# Isochorismatase and a Three-Helix Minibinder: A Study in Side-Chain Replacement

The target is an isochorismatase from Bacillaceae, possibly one domain of the full protein.

Target sequence: MTRTALLIIDVQNGMFKRGSSVCNDAKLLYNLKKVTASAKSEGMPIFYIQHETKGKQLNRNSIEWQIHPFFKVEKDDEVIHKTTPDSFHQTNLEQKLRDRQIQHLVISGIQTEVCVDTTCRSAFSKGFSIDLILDAHSTWSSPDLSAHKIIQHHNRTLGWFTNLLSTDGFVERLK

Starting binder sequence: MDEYLEILREIYIEDNDTEEELVYLLKIIYKIRGEELDEELINEIIEFYKSRGIDVEKYREELKKQ

Co-folded model of the target and the binder:
């Protein structure tokens, strides 16, 4: 049996403010709620990645920096603080995963083309197998591409490094 | 109507939650979004759930305590 952990990347209050919230914010929160609930019911460890942008919106200890309270961090959960897009870079994430003998990661969160993308590729290079939950990551539109196109494009390209599954597929597989 | 009201309804049904828990999550969502729950909005929320078989009228005062 492969030991698996769920990564919830950067699902923090600053991502959900009215007028500047991530694309499909309501649906994203719904899907992440289902994913975390399913993981907890099966005893799967959950790692919450918490990004800090010192001197900016996600400043340490600000309301914006806090993990969204829709998700209750429990004693068996981990919180990993980072300051770059790569959840492994200069963090204790890899060590904590190795200490639990975790070989497989289920990845979700924000932002599709930055922290989610970077973390998927970093995990792959470090020898982890990866499921990316294709409807449990999101981003913002840029002047060049809509958020929808960014999400769709990255689900295709990250398929080189990950196995794709839907939220419902993840929940059903754990039953 | 806000997509949030619908996802909270779906969670309420799927998790077999109490109306109290639904109201708690609703207050959190509005607080994080930075939206004030004024009387008009509270009336709309109560009517949204009432029309869908969920009675949260008894939590009107709790909704005002945002």
């Amino acid at each position: 049996m492969t030991r698996t952990a769920l990564l919830i990347i950067d699902v923090q209050n600053g991502m959900f403010k009215r007028g500047s919230s991530v694309c499909n914010d309501a649906k994203l929160l719904y899907n992440l709620k289902k994913v975390t609930a399913s993981a907890k019911s099966e005893g799967m460890p959950i790692f919450y990645i918490q990004h800090e942008t010192k001197g900016k919106q996600l400043n340490r200890n600000s309301i914006e920096w806090q993990i969204h309270p829709f998700f209750k961090v429990e004693k068996d959960d981990e919180v990993i603080h980072k300051t770059t897009p790569d959840s492994f870079h200069q963090t204790n994430l890899e060590q904590k995963l190795r200490d639990r003998q975790i070989q497989h990661l289920v990845i979700s969160g924000i932002q599709t083309e930055v922290c989610v993308d970077t973390t998927c590729r970093s995990a792959f290079s470090k020898g982890f197998s990866i499921d990316l939950i294709l409807d449990a990551h999101s981003t913002w539109s840029s002047p060049d591409l809509s958020a929808h196109k960014i999400i769709q494009h990255h689900n295709r390209t990250l398929g080189w490094f990950t196995n794709l599954l839907s939220t419902d597929g993840f929940v059903e597989r754990l039953k | 109507m806000d997509e949030y009201l619908e996802i909270l309804r779906e969670i309420y049904i799927e998790d077999n939650d109490t109306e109290e828990e639904l109201v708690y999550l609703l207050k959190i969502i509005y607080k994080i979004r930075g939206e004030e729950l004024d009387e008009e909005l509270i009336n709309e929320i109560i009517e949204f759930y009432k029309s869908r078989g969920i009675d949260v009228e008894k939590y009107r005062e709790e909704l005002k305590k945002q």

Every structure and effect described here is computed by a prediction model, not measured, and may not reflect real binding.

## The binder's loop and the target's R18

The starting design is the first running best. The first candidate carries E35L, in the loop after the binder's helix 2. E35 lies against the target's R18 and forms a salt bridge with it. The model expects the E35L variant to associate far less readily than the running best, which therefore stands. No reliable placement emerges for L35. A likely reason is charge: leucine cannot pair with the positive R18 as glutamate does.

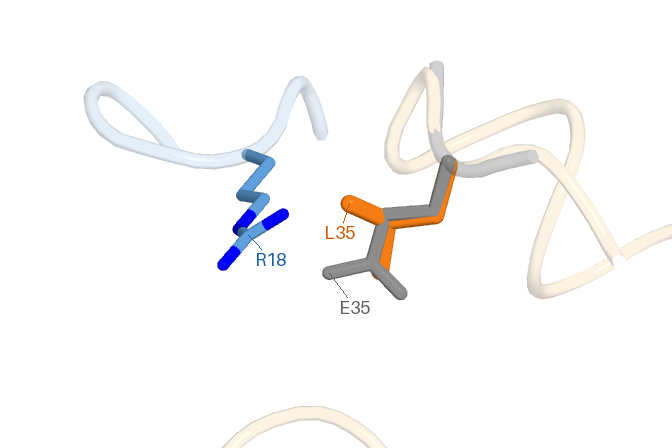
Close-up of E35L, laid onto the earlier design's pose, with the old side chain in gray, the new one in orange and the target's R18 in blue. Throughout, dashed lines are the polar contacts of just the one model drawn; some don't hold up in repeat predictions, and the text doesn't count them.

## Helix 1 along A26 and Y30

The next candidate joins two replacements in the binder's helix 1, I7L/E10D. In the running best, I7 rests against the target's A26 and Y30, while E10 lies along Y30. I7L/E10D is predicted to diminish affinity severely, and the running best is kept. L7 still meets Y30 and reaches F70, but gives up A26; D10 keeps Y30. Nearby, the binder's I11 and E14 lose their contacts with Y30, including a hydrogen bond from E14, although D15 gains a salt bridge with K33 and I32 reaches F16. The weakened hold on Y30 may contribute, but the pair does not show which replacement is responsible.

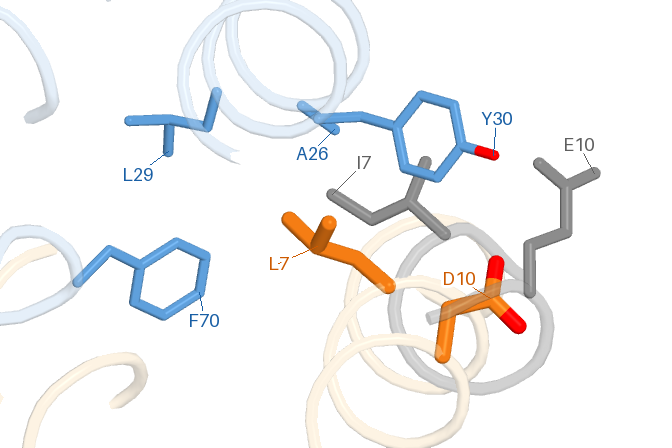
Close-up of I7L/E10D beside the target's A26, L29, Y30 and F70.

I7H puts a different side chain at the same position of helix 1, where I7 touches the target's A26 and Y30. Set against the running best, the I7H variant has a predicted binding that is far inferior, so I7 remains. The model finds no dependable arrangement for H7. Histidine is more polar than isoleucine, which probably suits the contact with A26 poorly.

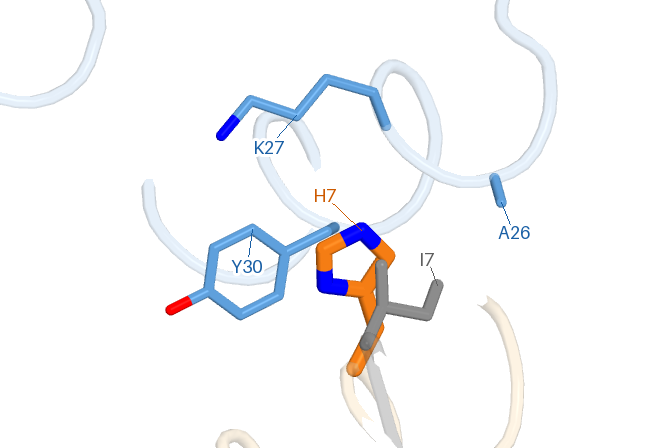
Close-up of I7H near the target's A26, K27 and Y30.

E10D/L25M changes both helices at once. E10 lies along the target's Y30 from helix 1, and L25, in helix 2, rests against F70. The E10D/L25M variant is modelled as binding the target much less tightly than the running best, and neither replacement is adopted. Both are modest in chemical terms: aspartate keeps the charge of glutamate, and methionine keeps the nonpolar character of leucine. With neither new side chain placed reliably, the contacts do not explain the size of the loss or assign it to one position.

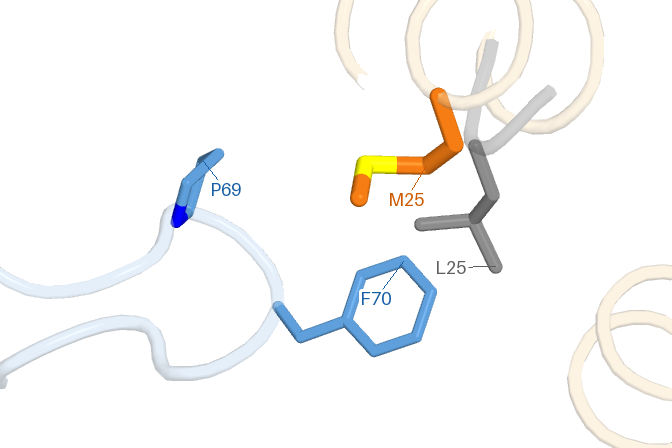
Close-up of L25M, one part of the E10D/L25M candidate, near the target's P69 and F70.

Three replacements come together in E3F/I7V/L25K. E3, near the start of helix 1, has only a marginal contact with the target's A26; I7 touches A26 and Y30; L25 touches F70. The E3F/I7V/L25K variant is expected to associate less readily than the running best, which is retained. The binder shifts on the target. F3 now rests against A26, V7 keeps A26 but not Y30, and K25 exchanges F70 for P69, with a hydrogen bond to the backbone of P69. The binder's D2 pairs with R18, yet Y4 loses its hydrogen bond to D25, and E10 and E14 lose contacts with Y30. These losses may outweigh the new contacts, though no single replacement can be blamed.

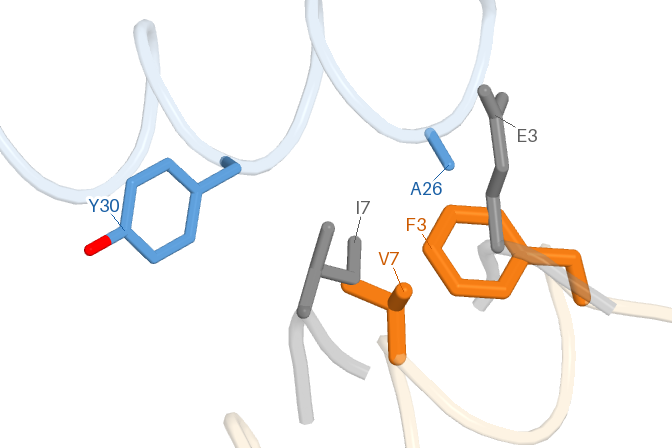
Close-up of E3F and I7V, from the E3F/I7V/L25K candidate, beside the target's A26 and Y30.

E3S returns to the start of helix 1, where E3 makes that marginal contact with the target's A26. The replacement is predicted to diminish affinity greatly, and E3 is kept. S3 has no trustworthy placement. Serine is smaller than glutamate and uncharged, but so slight an original contact does not account for so large an effect.

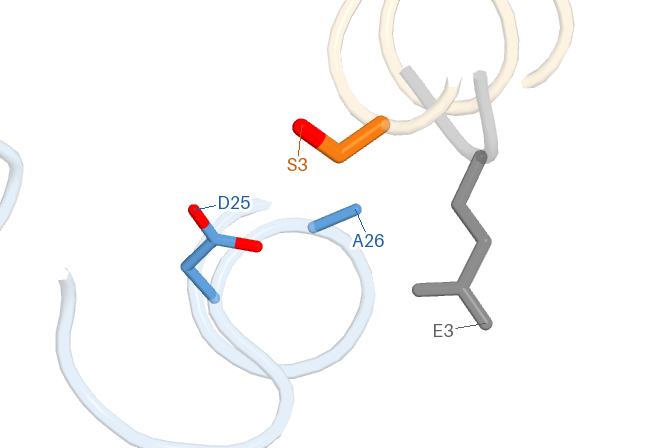
Close-up of E3S near the target's D25 and A26.

## From D25 across to P69

Y4N/I32Q alters one residue in each helix. Y4, in helix 1, hydrogen-bonds to the target's D25 and lies against D25, A26 and L29. I32, in helix 2, fits against N13 and P69. Set against the running best, the Y4N/I32Q variant has a predicted binding that is far inferior, and both original residues stay. Neither N4 nor Q32 is placed with confidence. The likely cost is hydrophobic and aromatic surface given up for polar amides, but the candidate does not separate the two positions.

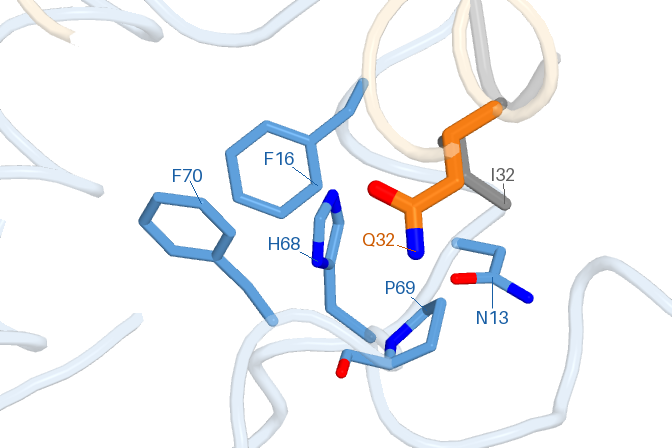
Close-up of I32Q, from the Y4N/I32Q candidate, laid onto the earlier design's pose near the target's N13, F16, H68, P69 and F70.

E10R reverses the charge at position 10 of helix 1, where E10 lies along the target's Y30. The E10R variant is modelled as binding the target more tightly than the running best, and it becomes the new running best. R10 keeps the contact with Y30 and adds a hydrogen bond to it, while sitting close to the like-charged K27. The added bond plausibly outweighs that repulsion.

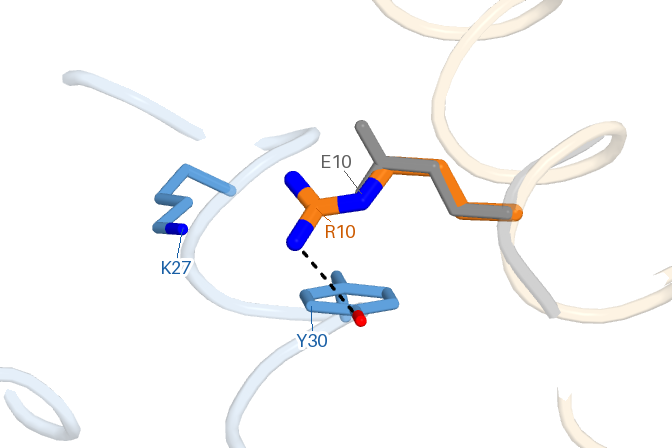
Close-up of E10R beside the target's K27 and Y30.

I7V/L8I/I29V reshapes three aliphatic residues of this design. I7 touches the target's A26 and Y30, while L8, in helix 1, and I29, in helix 2, both rest against F70. The I7V/L8I/I29V variant is expected to associate less readily than the running best, which is unchanged. V7 and V29 preserve their contacts, whereas I8 has no steady contact with the target. The lost contact between position 8 and F70 is a plausible cause, though the replacements are not tested separately.

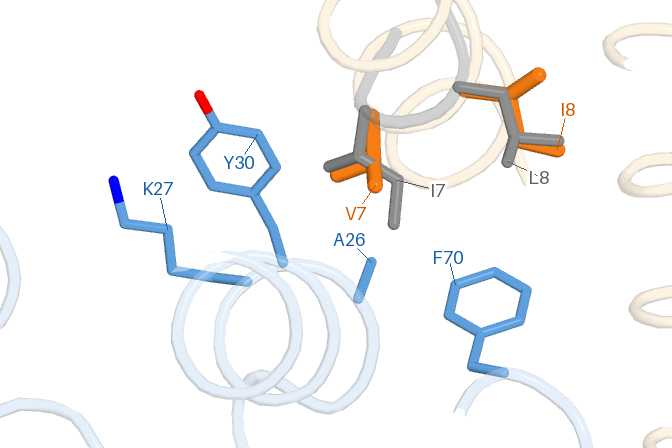
Close-up of I7V and L8I, from the I7V/L8I/I29V candidate, near the target's A26, K27, Y30 and F70.

I11V trims a side chain in the middle of helix 1. I11 lies against the target's Y30, K33 and F70. In this setting, I11V is predicted to diminish affinity greatly, and I11 stays. V11 nevertheless touches the same three residues. The binder's D15 gains a salt bridge with K33 and I32 reaches F16, while R33 loses its packing against R18. Valine is smaller than isoleucine, but the contacts do not clearly explain so large a drop.

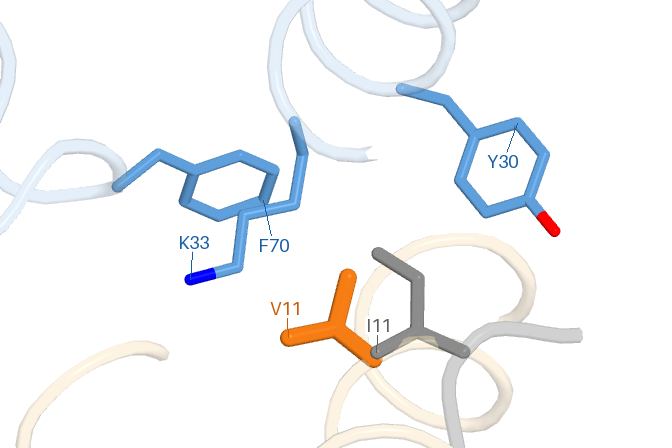
Close-up of I11V beside the target's Y30, K33 and F70.

I7V/I28K pairs a replacement in helix 1 with one in helix 2. I7 touches the target's A26 and Y30, and I28 touches P69. Set against the running best, the I7V/I28K variant has a predicted binding that is superior, so both replacements are carried forward. V7 holds A26 and Y30 and also meets F70; K28 still lies against P69. D15 now pairs with K33, L25 reaches P69, and I32 gains F16 while losing H68. The wider set of contacts may explain the gain, which belongs to the pair rather than to either residue.

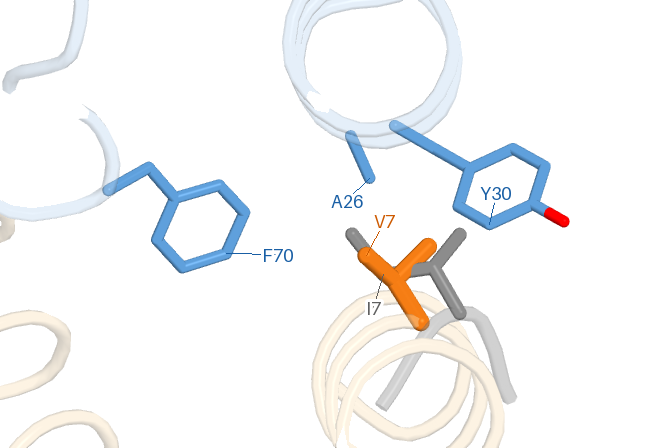
Close-up of I7V, from the I7V/I28K candidate, near the target's A26, Y30 and F70.

## Helix 1 beside K33 and K34

Y24Q lies in helix 2, where Y24 has no steady contact with the target. The Y24Q variant is modelled as binding the target about as tightly as the running best, and Y24 is retained. Q24 makes no steady contact either. R10 moves away from K27, and a salt bridge between the binder's E21 and the target's K72 disappears. The position probably matters little because it does not face the target.

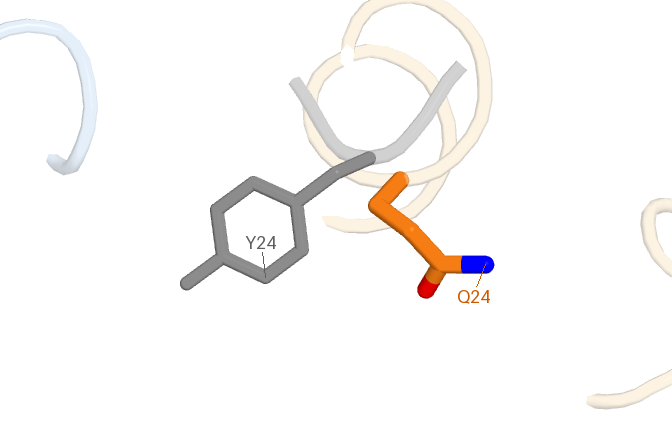
Close-up of Y24Q, with no target residue near enough to be drawn.

R10F/D17N/I29V acts on three sites. R10 hydrogen-bonds to the target's Y30 and lies along it; D17, in a loop, has no steady contact; I29 rests against F70. The R10F/D17N/I29V variant is expected to associate more readily than the running best and takes its place. F10 spans Y30, K33 and K34, N17 remains without steady contact, and V29 keeps F70. E14 gives up Y30 for A37, and I11 also leaves Y30. An aromatic ring alongside Y30 and the two lysines is a plausible source of the gain, but the three replacements are not separated.

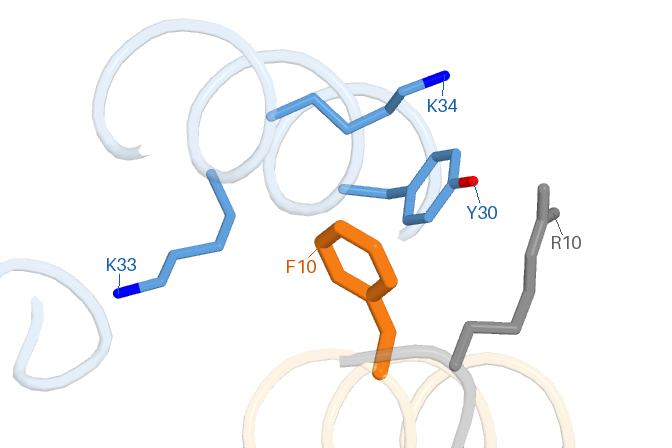
Close-up of R10F, from the R10F/D17N/I29V candidate, beside the target's Y30, K33 and K34.

I11V/E36P/K50R brings valine back to position 11, where I11 now touches the target's K33 and F70. E36, in a loop, and K50, in helix 3, have no steady contacts. I11V/E36P/K50R is predicted to leave affinity essentially intact, and the running best is not replaced. V11 keeps K33 and F70, V7 gains L29, and P36 and R50 stay clear of the target. The preserved contacts at position 11 fit this result.

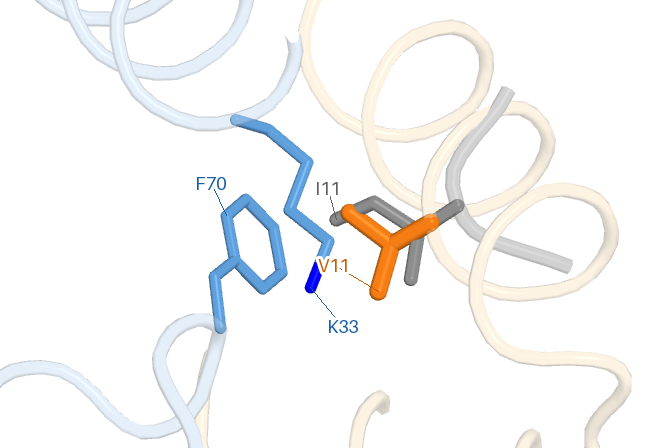
Close-up of I11V, from the I11V/E36P/K50R candidate, near the target's K33 and F70.

I11V is then examined alone in the same running best, where I11 touches the target's K33 and F70. Its predicted binding is indistinguishable from that of the running best, which stays in place. V11 keeps both contacts, and V7 again gains L29. Valine seems sufficient here, unlike in the earlier design, so its effect appears to depend on the surrounding residues.

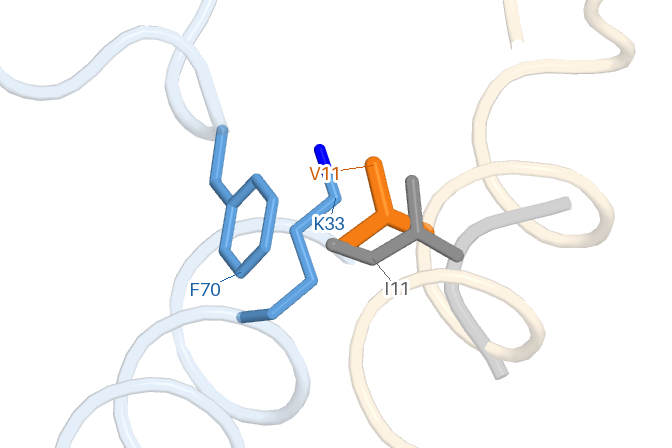
Close-up of I11V alone beside the target's K33 and F70.

## The assembled interface

The overall best is the R10F/D17N/I29V candidate. Relative to the starting design it carries I7V/E10F/D17N/I28K/I29V, and its predicted binding is far stronger.

Final binder sequence: MDEYLEVLRFIYIEDNNTEEELVYLLKKVYKIRGEELDEELINEIIEFYKSRGIDVEKYREELKKQ

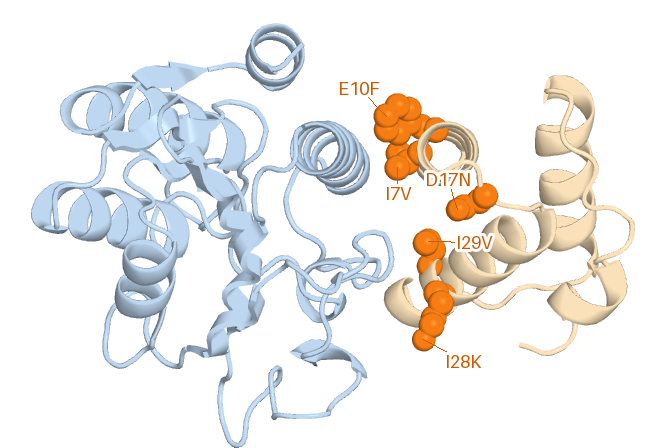
The whole final complex, with the target in pale blue, the binder in pale orange and the side chains that differ from the start as orange spheres.

## What this target wants from a binder

The predictions favor a mostly nonpolar helix 1 against the target's A26, Y30 and F70. Position 7 suits a compact aliphatic residue: valine appears in the final design, histidine fares badly, and leucine is doubtful because it was tried only with E10D. Position 10 favors arginine over glutamate, and phenylalanine appears in a still better combination. Leucine is the safer choice at position 8. At position 11, isoleucine is safe, while valine depends on its surroundings.

In helix 2, valine at position 29 can keep F70 covered, and lysine at position 28 is compatible with P69. Leucine at position 25 is best kept, though its replacements were never tested alone. The same caution applies to Y4, which bonds to D25, and I32, which lies against N13, F16 and P69: polar amides at both together are disfavored.

Charge matters at the edge. An acidic residue at position 35 suits R18, and a nonpolar one there is best avoided. E3 also merits keeping, although its contacts do not show why. Position 24, away from the target, appears more permissive.